Q: The target is an ArpU family transcriptional regulator from Limosilactobacillus.

Target sequence: MQLFPQLDKDRTFFKVQDFLYNAYPEIKRRAGSWGDYSSPTVDDMPKAPSYGNSSERRMIEHALYGSAVYAVHYAIKHCSATSQIIIKCRYFEELSNSKVKARIGYSGNDAYYSRLKSACAEFADCLEPACNYYGVPEEIIPDLHVYQKQETIRK

Starting binder sequence: PSKLEQLEEQIDELHVEVDSHSPPIVKAIAKHIDLEYKRIAAGENVTEDDLQFAIEQDPEYQKYKKKENAAAAKLKAKQAEYAAQKAKEQ

Predicted structure:
């Protein structure tokens, strides 16, 4: 019997931040033009079975990382409106936490950081189905959720 | 610009400086979260204190946390200066 343990919001927050700060820029760079969210459909994409050399392998890798960029944007789009603003402003526009707090109308730090952690949890929740939809393997975008440890039996 | 406006700009710059150290600090924390789960999978009893200790011993964490703390201290001092100036002008 398997139970779904409760989410560890603090640790999930650090995993999501690490992904957005440190992993996503590498994904974007490796995607190249395939990761351009505003690009038209890829009409010039090589047809299978022409793949099988080093040039084809690089093209496949760019397409996989392009799918990963699309999955990230799909995940953001499916977050709540405030969470979309928080994630875009904090991690893509790189506004300070103070400026993001002001933009979304928060006056208190504790409330803001609680909301920021919730936005990151929403992103992690939306990212999993987005990766499934775009066919992004776990090796490129792993599951970002961290769950609380199981309690040992006491009393 | 007014004295309050100068102080506000300086505070904004210090917020950016504090936040600029987050990426490497968060990277170090996330690394140790992953390592903790590997230790649990191997059958070790790992406590919250063990995780915190591992993070605090990480040289990259120490390096950037020190920089973040220094920036945060400057920010706190500047915010106090702003509050004093604002009270004086009221």
């Amino acid at each position: 019997m398997q139970l779904f343990p409760q989410l560890d919001k603090d640790r999930t927050f650090f995993k999501v931040q690490d992904f957005l700060y440190n992993a996503y820029p590498e994904i974007k760079r490796r995607a190249g033009s395939w990761g351009d969210y505003s690009s038209p459909t890829v009409d010039d994409m090589p047809k299978a079975p022409s793949y099988g050399n080093s040039s084809e392998r690089r093209m496949i890798e760019h397409a996989l990382y392009g799918s990963a960029v699309y999955a990230v944007h799909y995940a953001i789009k499916h977050c709540s409106a405030t969470s979309q603003i928080i994630i875009k402003c904090r991690y893509f526009e790189e506004l300070s936490n103070s400026k993001v707090k002001a933009r979304i109308g928060y006056s208190g730090n504790d409330a803001y950081y609680s909301r920021l952690k919730s936005a990151c949890a929403e992103f992690a929740d939306c990212l999993e189905p987005a990766c499934n939809y775009y066919g992004v393997p776990e090796e490129i975008i792993p599951d970002l959720h961290v769950y609380q440890k199981q309690e040992t039996i006491r009393k | 610009p007014s004295k309050l406006e100068q102080l506000e700009e300086q505070i904004d710059e210090l917020h950016v400086e504090v936040d600029s150290h987050s990426p490497p600090i968060v990277k170090a924390i996330a690394k140790h979260i992953d390592l903790e789960y590997k230790r649990i999978a191997a059958g070790e009893n790992v406590t919250e204190d063990d995780l915190q200790f591992a993070i605090e011993q990480d040289p990259e964490y120490q390096k950037y946390k020190k920089k973040e703390n220094a920036a945060a201290a400057k920010l706190k001092a500047k915010q106090a200066e702003y509050a004093a100036q604002k009270a004086k002008e009221q």

A: All structures and binding changes here are computed predictions, not measurements.

Q: Does D to I at position 19 make the binder stick better to the target?

A: No, predicted binding is far worse. In the template, the best design so far, D19 on the binder's first helix lies against the target's R90 and S96 and hydrogen-bonds to N97, including its backbone. The variant has no reliable pose. Isoleucine's side chain offers neither charge nor hydrogen bonds, which probably matters in so polar a spot.

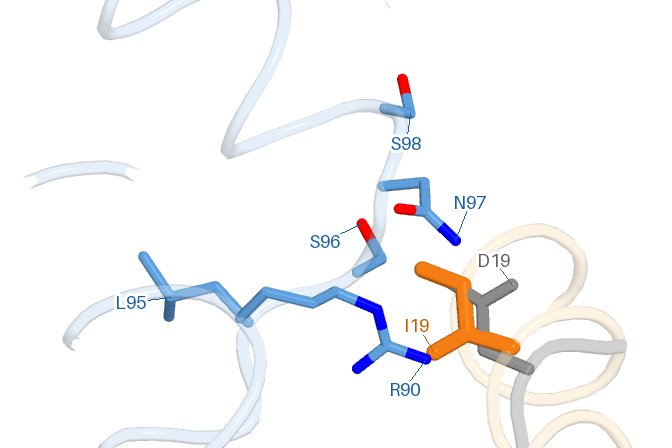
D to I at position 19, overlaid on the template's pose near R90, S96 and N97, with the old side chain gray, the new one orange and target residues blue. In every panel, a dashed line is a polar contact in that particular model; only those that persist from model to model count as bonds in the text.

Q: What happens to affinity with A to P at position 30 and V to K at position 46?

A: Predicted affinity falls sharply, and the binder cannot be placed with confidence. The template's A30 rests on the target's D18, while V46, in a loop, makes a backbone hydrogen bond to the target's K149. Proline could distort the first helix, and lysine could repel K149, but the two effects cannot be separated.

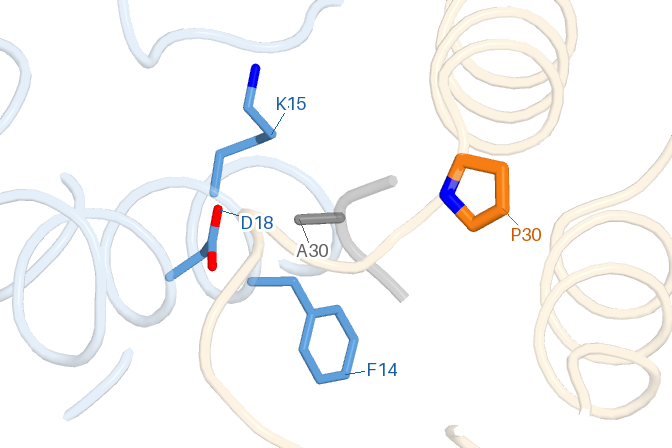
A to P at position 30, overlaid on the template's pose near the target's F14, K15 and D18.

Q: With D to E at position 19, is the binder stronger or weaker?

A: Neither; it is predicted to be comparable. Glutamate keeps the hydrogen bonds to the target's N97 and the contact with S96, and forms a salt bridge with R90. The site seems to accept either acid, but the new bridge brings no clear gain, so the template keeps D19.

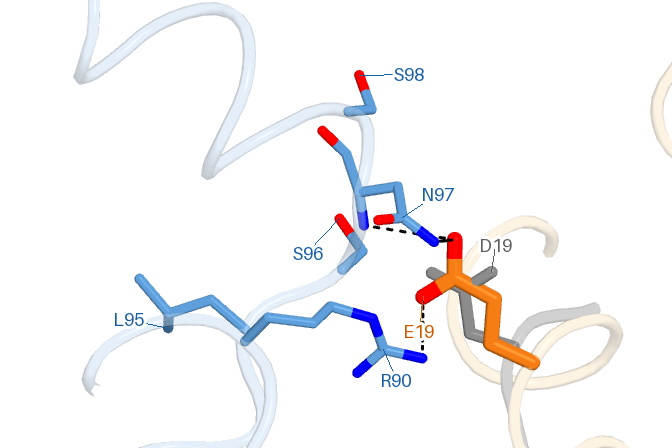
D to E at position 19, with the target's R90, S96 and N97.

Q: Does E to H at position 36 improve binding?

A: No, modelled binding becomes much worse. The binder's E36, farther along the first helix, forms salt bridges with the target's R11 and K149. Histidine is shorter and mostly neutral, so it probably cannot replace an acid between these positive groups. No dependable pose emerges.

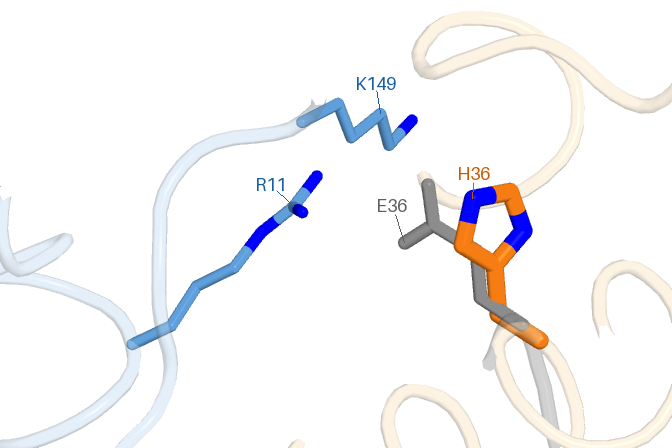
E to H at position 36, overlaid on the template's pose near the target's R11 and K149.

Q: How does affinity respond to A to I at position 30 with E to D at position 48?

A: Predicted affinity falls. Isoleucine keeps alanine's contact with the target's D18 and also reaches F14 and K15. On the second helix, D48 preserves the salt bridge to the target's R11 and adds another to K149, while the binder's D19 gains packing against N97. However, the binder's I33 loses the target's F14, and D34 loses its bridge to K15. Extra bulk at position 30 may displace these neighbours, though neither mutation is tested alone. The template stays.

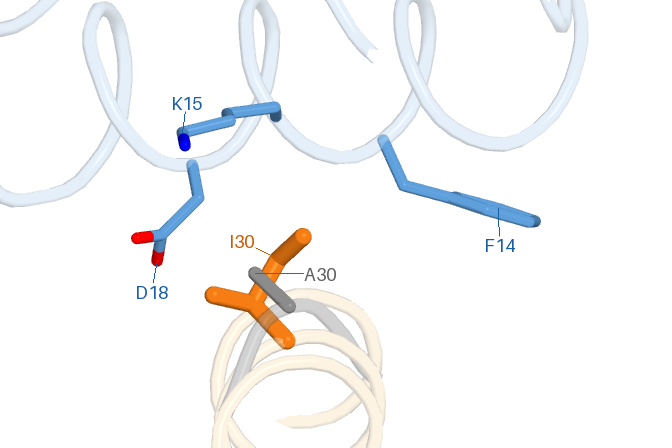
A to I at position 30, with the target's F14, K15 and D18.

Q: Would P to V at position 23 give a stronger or weaker binder?

A: Far weaker, by prediction, with no trustworthy placement. The template's P23 sits against the target's Y21, and its backbone hydrogen-bonds to N22. Valine is also small and nonpolar, so the loss suggests that proline's ring, or the backbone shape it imposes on the first helix, is what matters.

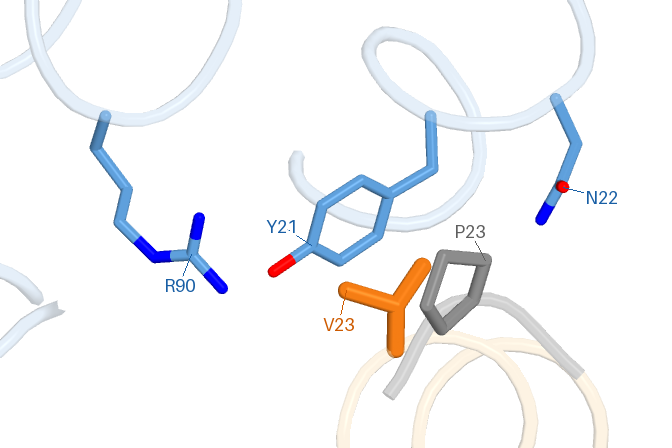
P to V at position 23, overlaid on the template's pose near the target's Y21, N22 and R90.

Q: Does I to W at position 29 help the binder hold on?

A: No, computed binding is much poorer. The template's I29 makes a hydrophobic contact with the target's F14. Tryptophan could in principle stack on that ring, but the variant has no convincing pose, perhaps because the side chain is too large for the space.

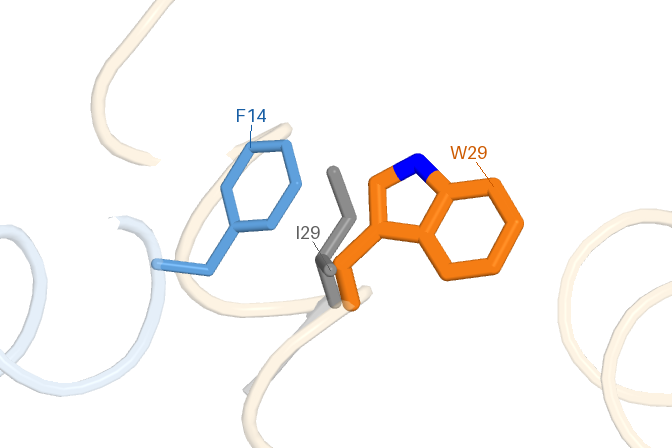
I to W at position 29, overlaid on the template's pose near the target's F14.

Q: Describe the change in affinity from D to Q at position 19.

A: Predicted affinity drops steeply, and the pose becomes uncertain. Glutamine is about the size of the tolerated glutamate and could still hydrogen-bond to the target's N97, but it is neutral. Together with the isoleucine result, this points to a need for negative charge beside the target's R90.

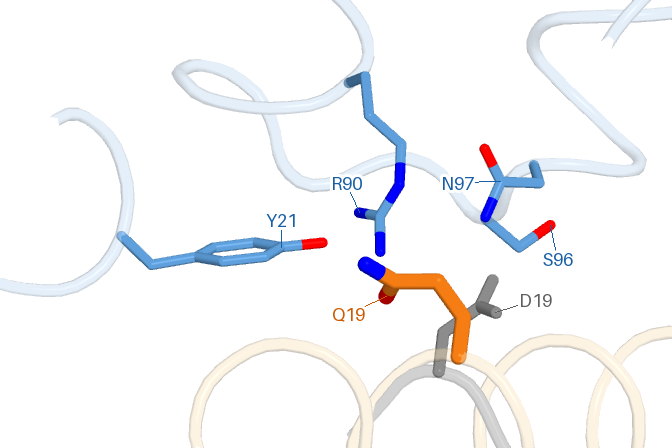
D to Q at position 19, overlaid on the template's pose near the target's R90, S96 and N97.

Q: Is the binder stronger or weaker with P to N at position 23 and K to R at position 27?

A: It is expected to be much weaker. In the template, P23 meets the target's Y21 and N22, and K27 leans on N22; the variant has no reliable pose. Arginine preserves the charge, and replacing proline alone is already costly, so position 23 is the likelier cause. An effect of arginine cannot be excluded.

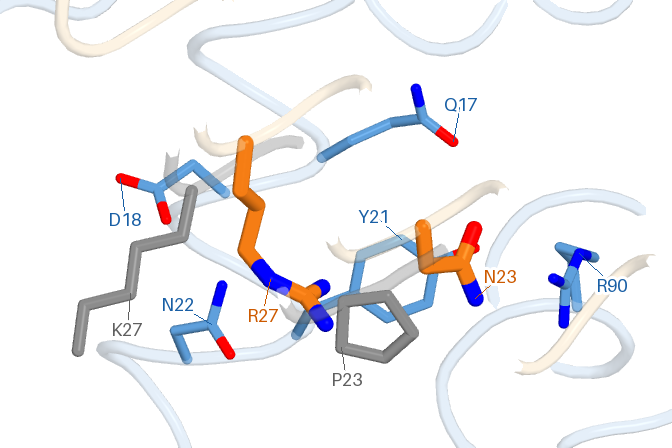
P to N at position 23 and K to R at position 27, overlaid on the template's pose near the target's D18, Y21 and N22.

Q: Does V to F at position 26 make the binder stick better?

A: No, predicted binding worsens greatly. The binder's V26 nestles among F14, Q17, D18 and Y21 on a target helix. With phenylalanine the arrangement is in doubt, which suggests that this hollow has room for a compact side chain but not a benzene ring.

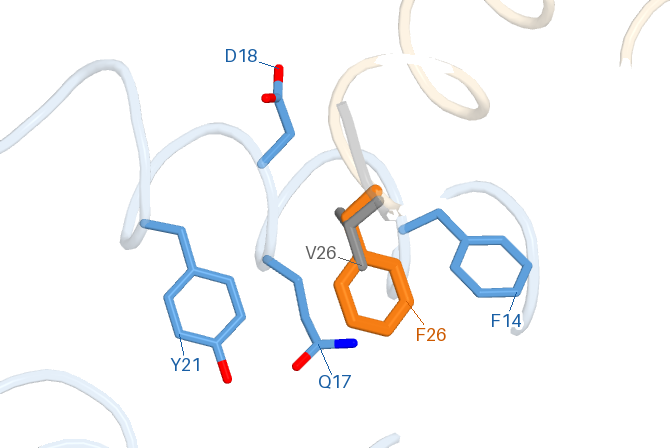
V to F at position 26, with the target's F14, Q17, D18 and Y21.

Q: What do I to V at position 29 and A to L at position 30 do to affinity?

A: Modelled affinity falls a long way, leaving no dependable pose. The template's I29 touches the target's F14, and A30 touches D18. Valine may give up some hydrophobic contact while leucine crowds the target's helix; either or both could be responsible.

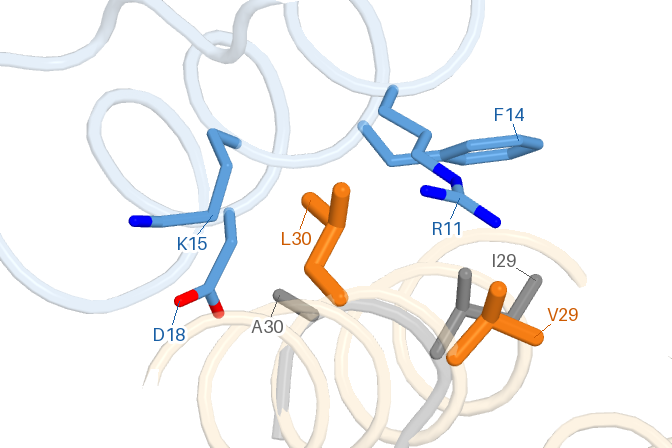
I to V at position 29 and A to L at position 30, overlaid on the template's pose near the target's F14, K15 and D18.

Q: Would A to E at position 30 with I to L at position 40 be stronger or weaker?

A: Far weaker in the prediction, and the binder's placement is unresolved. Glutamate would put negative charge where A30 meets the target's D18, so repulsion is plausible. Leucine also reshapes the side chain that lies against the target's K149, and its share is unknown.

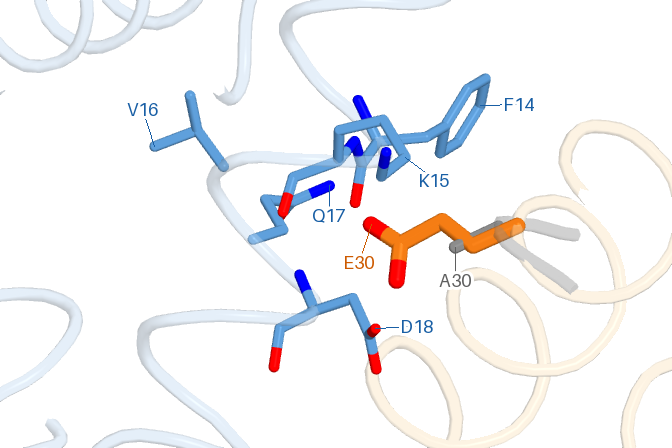
A to E at position 30, overlaid on the template's pose near the target's F14, K15 and D18.

Q: Do H to N at position 15 and L to Y at position 51 improve binding?

A: Yes, predicted binding improves, and this variant becomes the template. The binder's N15 touches the target's S98, as histidine did. On the second helix, leucine only grazes the target's R11, whereas tyrosine packs against it. The binder's I33 also trades contact with the target's F14 for K15. An aromatic ring suits arginine's flat, charged end and may explain the gain, but neither mutation can be credited alone.

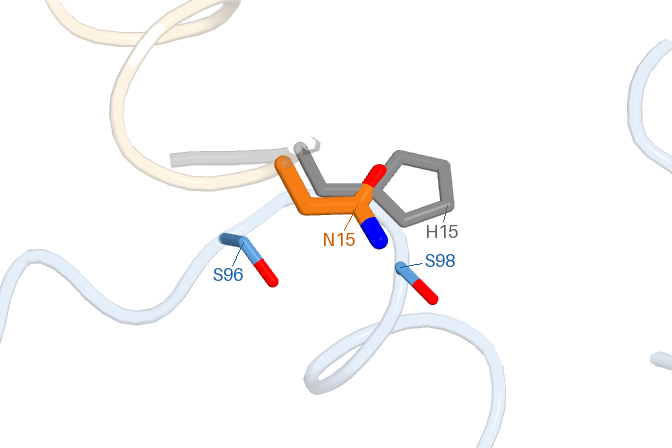
H to N at position 15, with the target's S96 and S98.

Q: How does affinity change with D to Y at position 19 and I to Y at position 29?

A: Predicted affinity falls heavily, with no credible pose, so the template is unchanged. One mutation removes the acid beside the target's R90 and N97, and the other puts a large ring against F14. Each resembles an earlier costly change, so both may contribute.

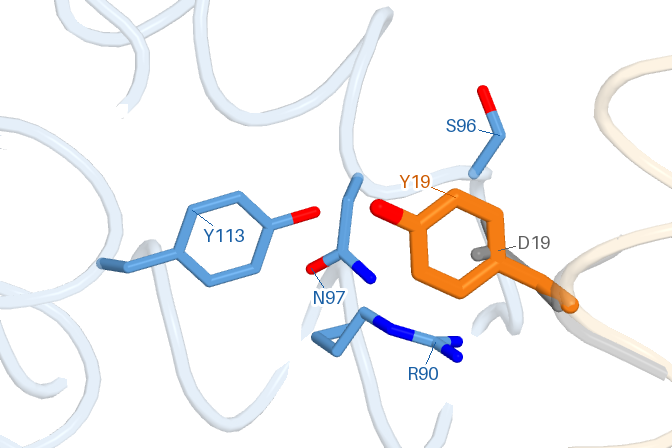
D to Y at position 19, overlaid on the template's pose near the target's R90, S96 and N97.

Q: With I to V at position 40, is the binder stronger or weaker?

A: Stronger, as predicted, and the mutation is kept. The binder's I40 lies against the target's K149, while the shorter valine only brushes it. The contacts do not explain why this helps.

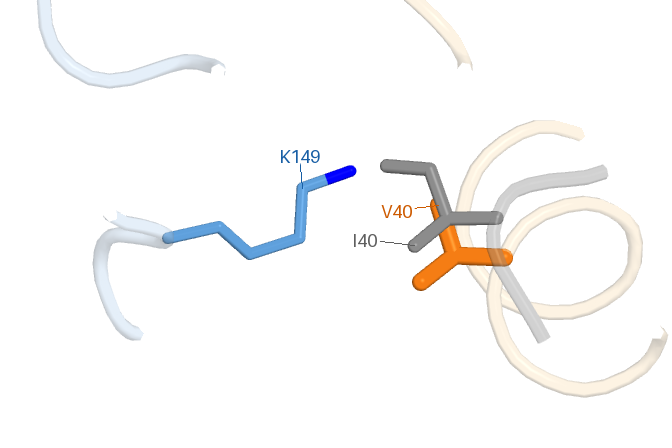
I to V at position 40, with the target's K149.

Q: Which design is best overall?

A: The one combining H to N at position 15, L to Y at position 51 and I to V at position 40. It is predicted to bind far better than the start, with a confidently modelled interface.

Final binder sequence: PSKLEQLEEQIDELNVEVDSHSPPIVKAIAKHIDLEYKRVAAGENVTEDDYQFAIEQDPEYQKYKKKENAAAAKLKAKQAEYAAQKAKEQ

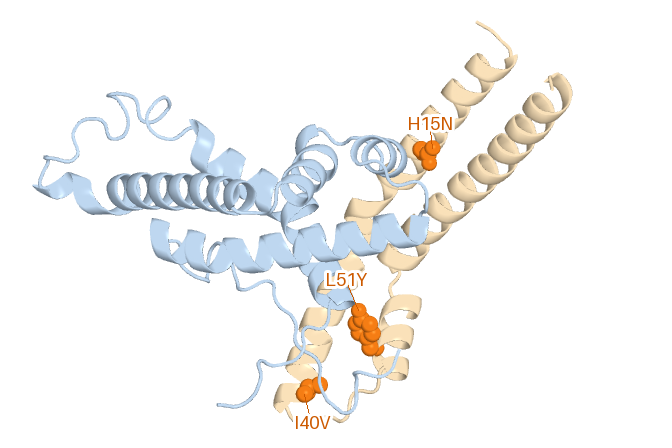
The final complex, with the target pale blue, the binder pale orange and side chains that differ from the start as orange spheres.

Q: What does this target want from a binder?

A: The predictions favor acids facing its positive residues. The best-supported cases are aspartate or glutamate at binder position 19, by the target's R90 and N97, and glutamate at 36, between R11 and K149. The final model also pairs the binder's D12, D34 and E48 with the target's K99, K15 and R11, respectively.

Along the target helix running through F14 and Y21, they favor compact nonpolar binder residues: P23, V26, I29 and probably A30, although position 30 only changes alongside other mutations. They also favor valine over isoleucine at 40, and N15 together with Y51, whose ring meets the target's R11.

They argue against losing the negative charge at 19 or 36, replacing the proline at 23, or putting large aromatic rings at 26 or 29.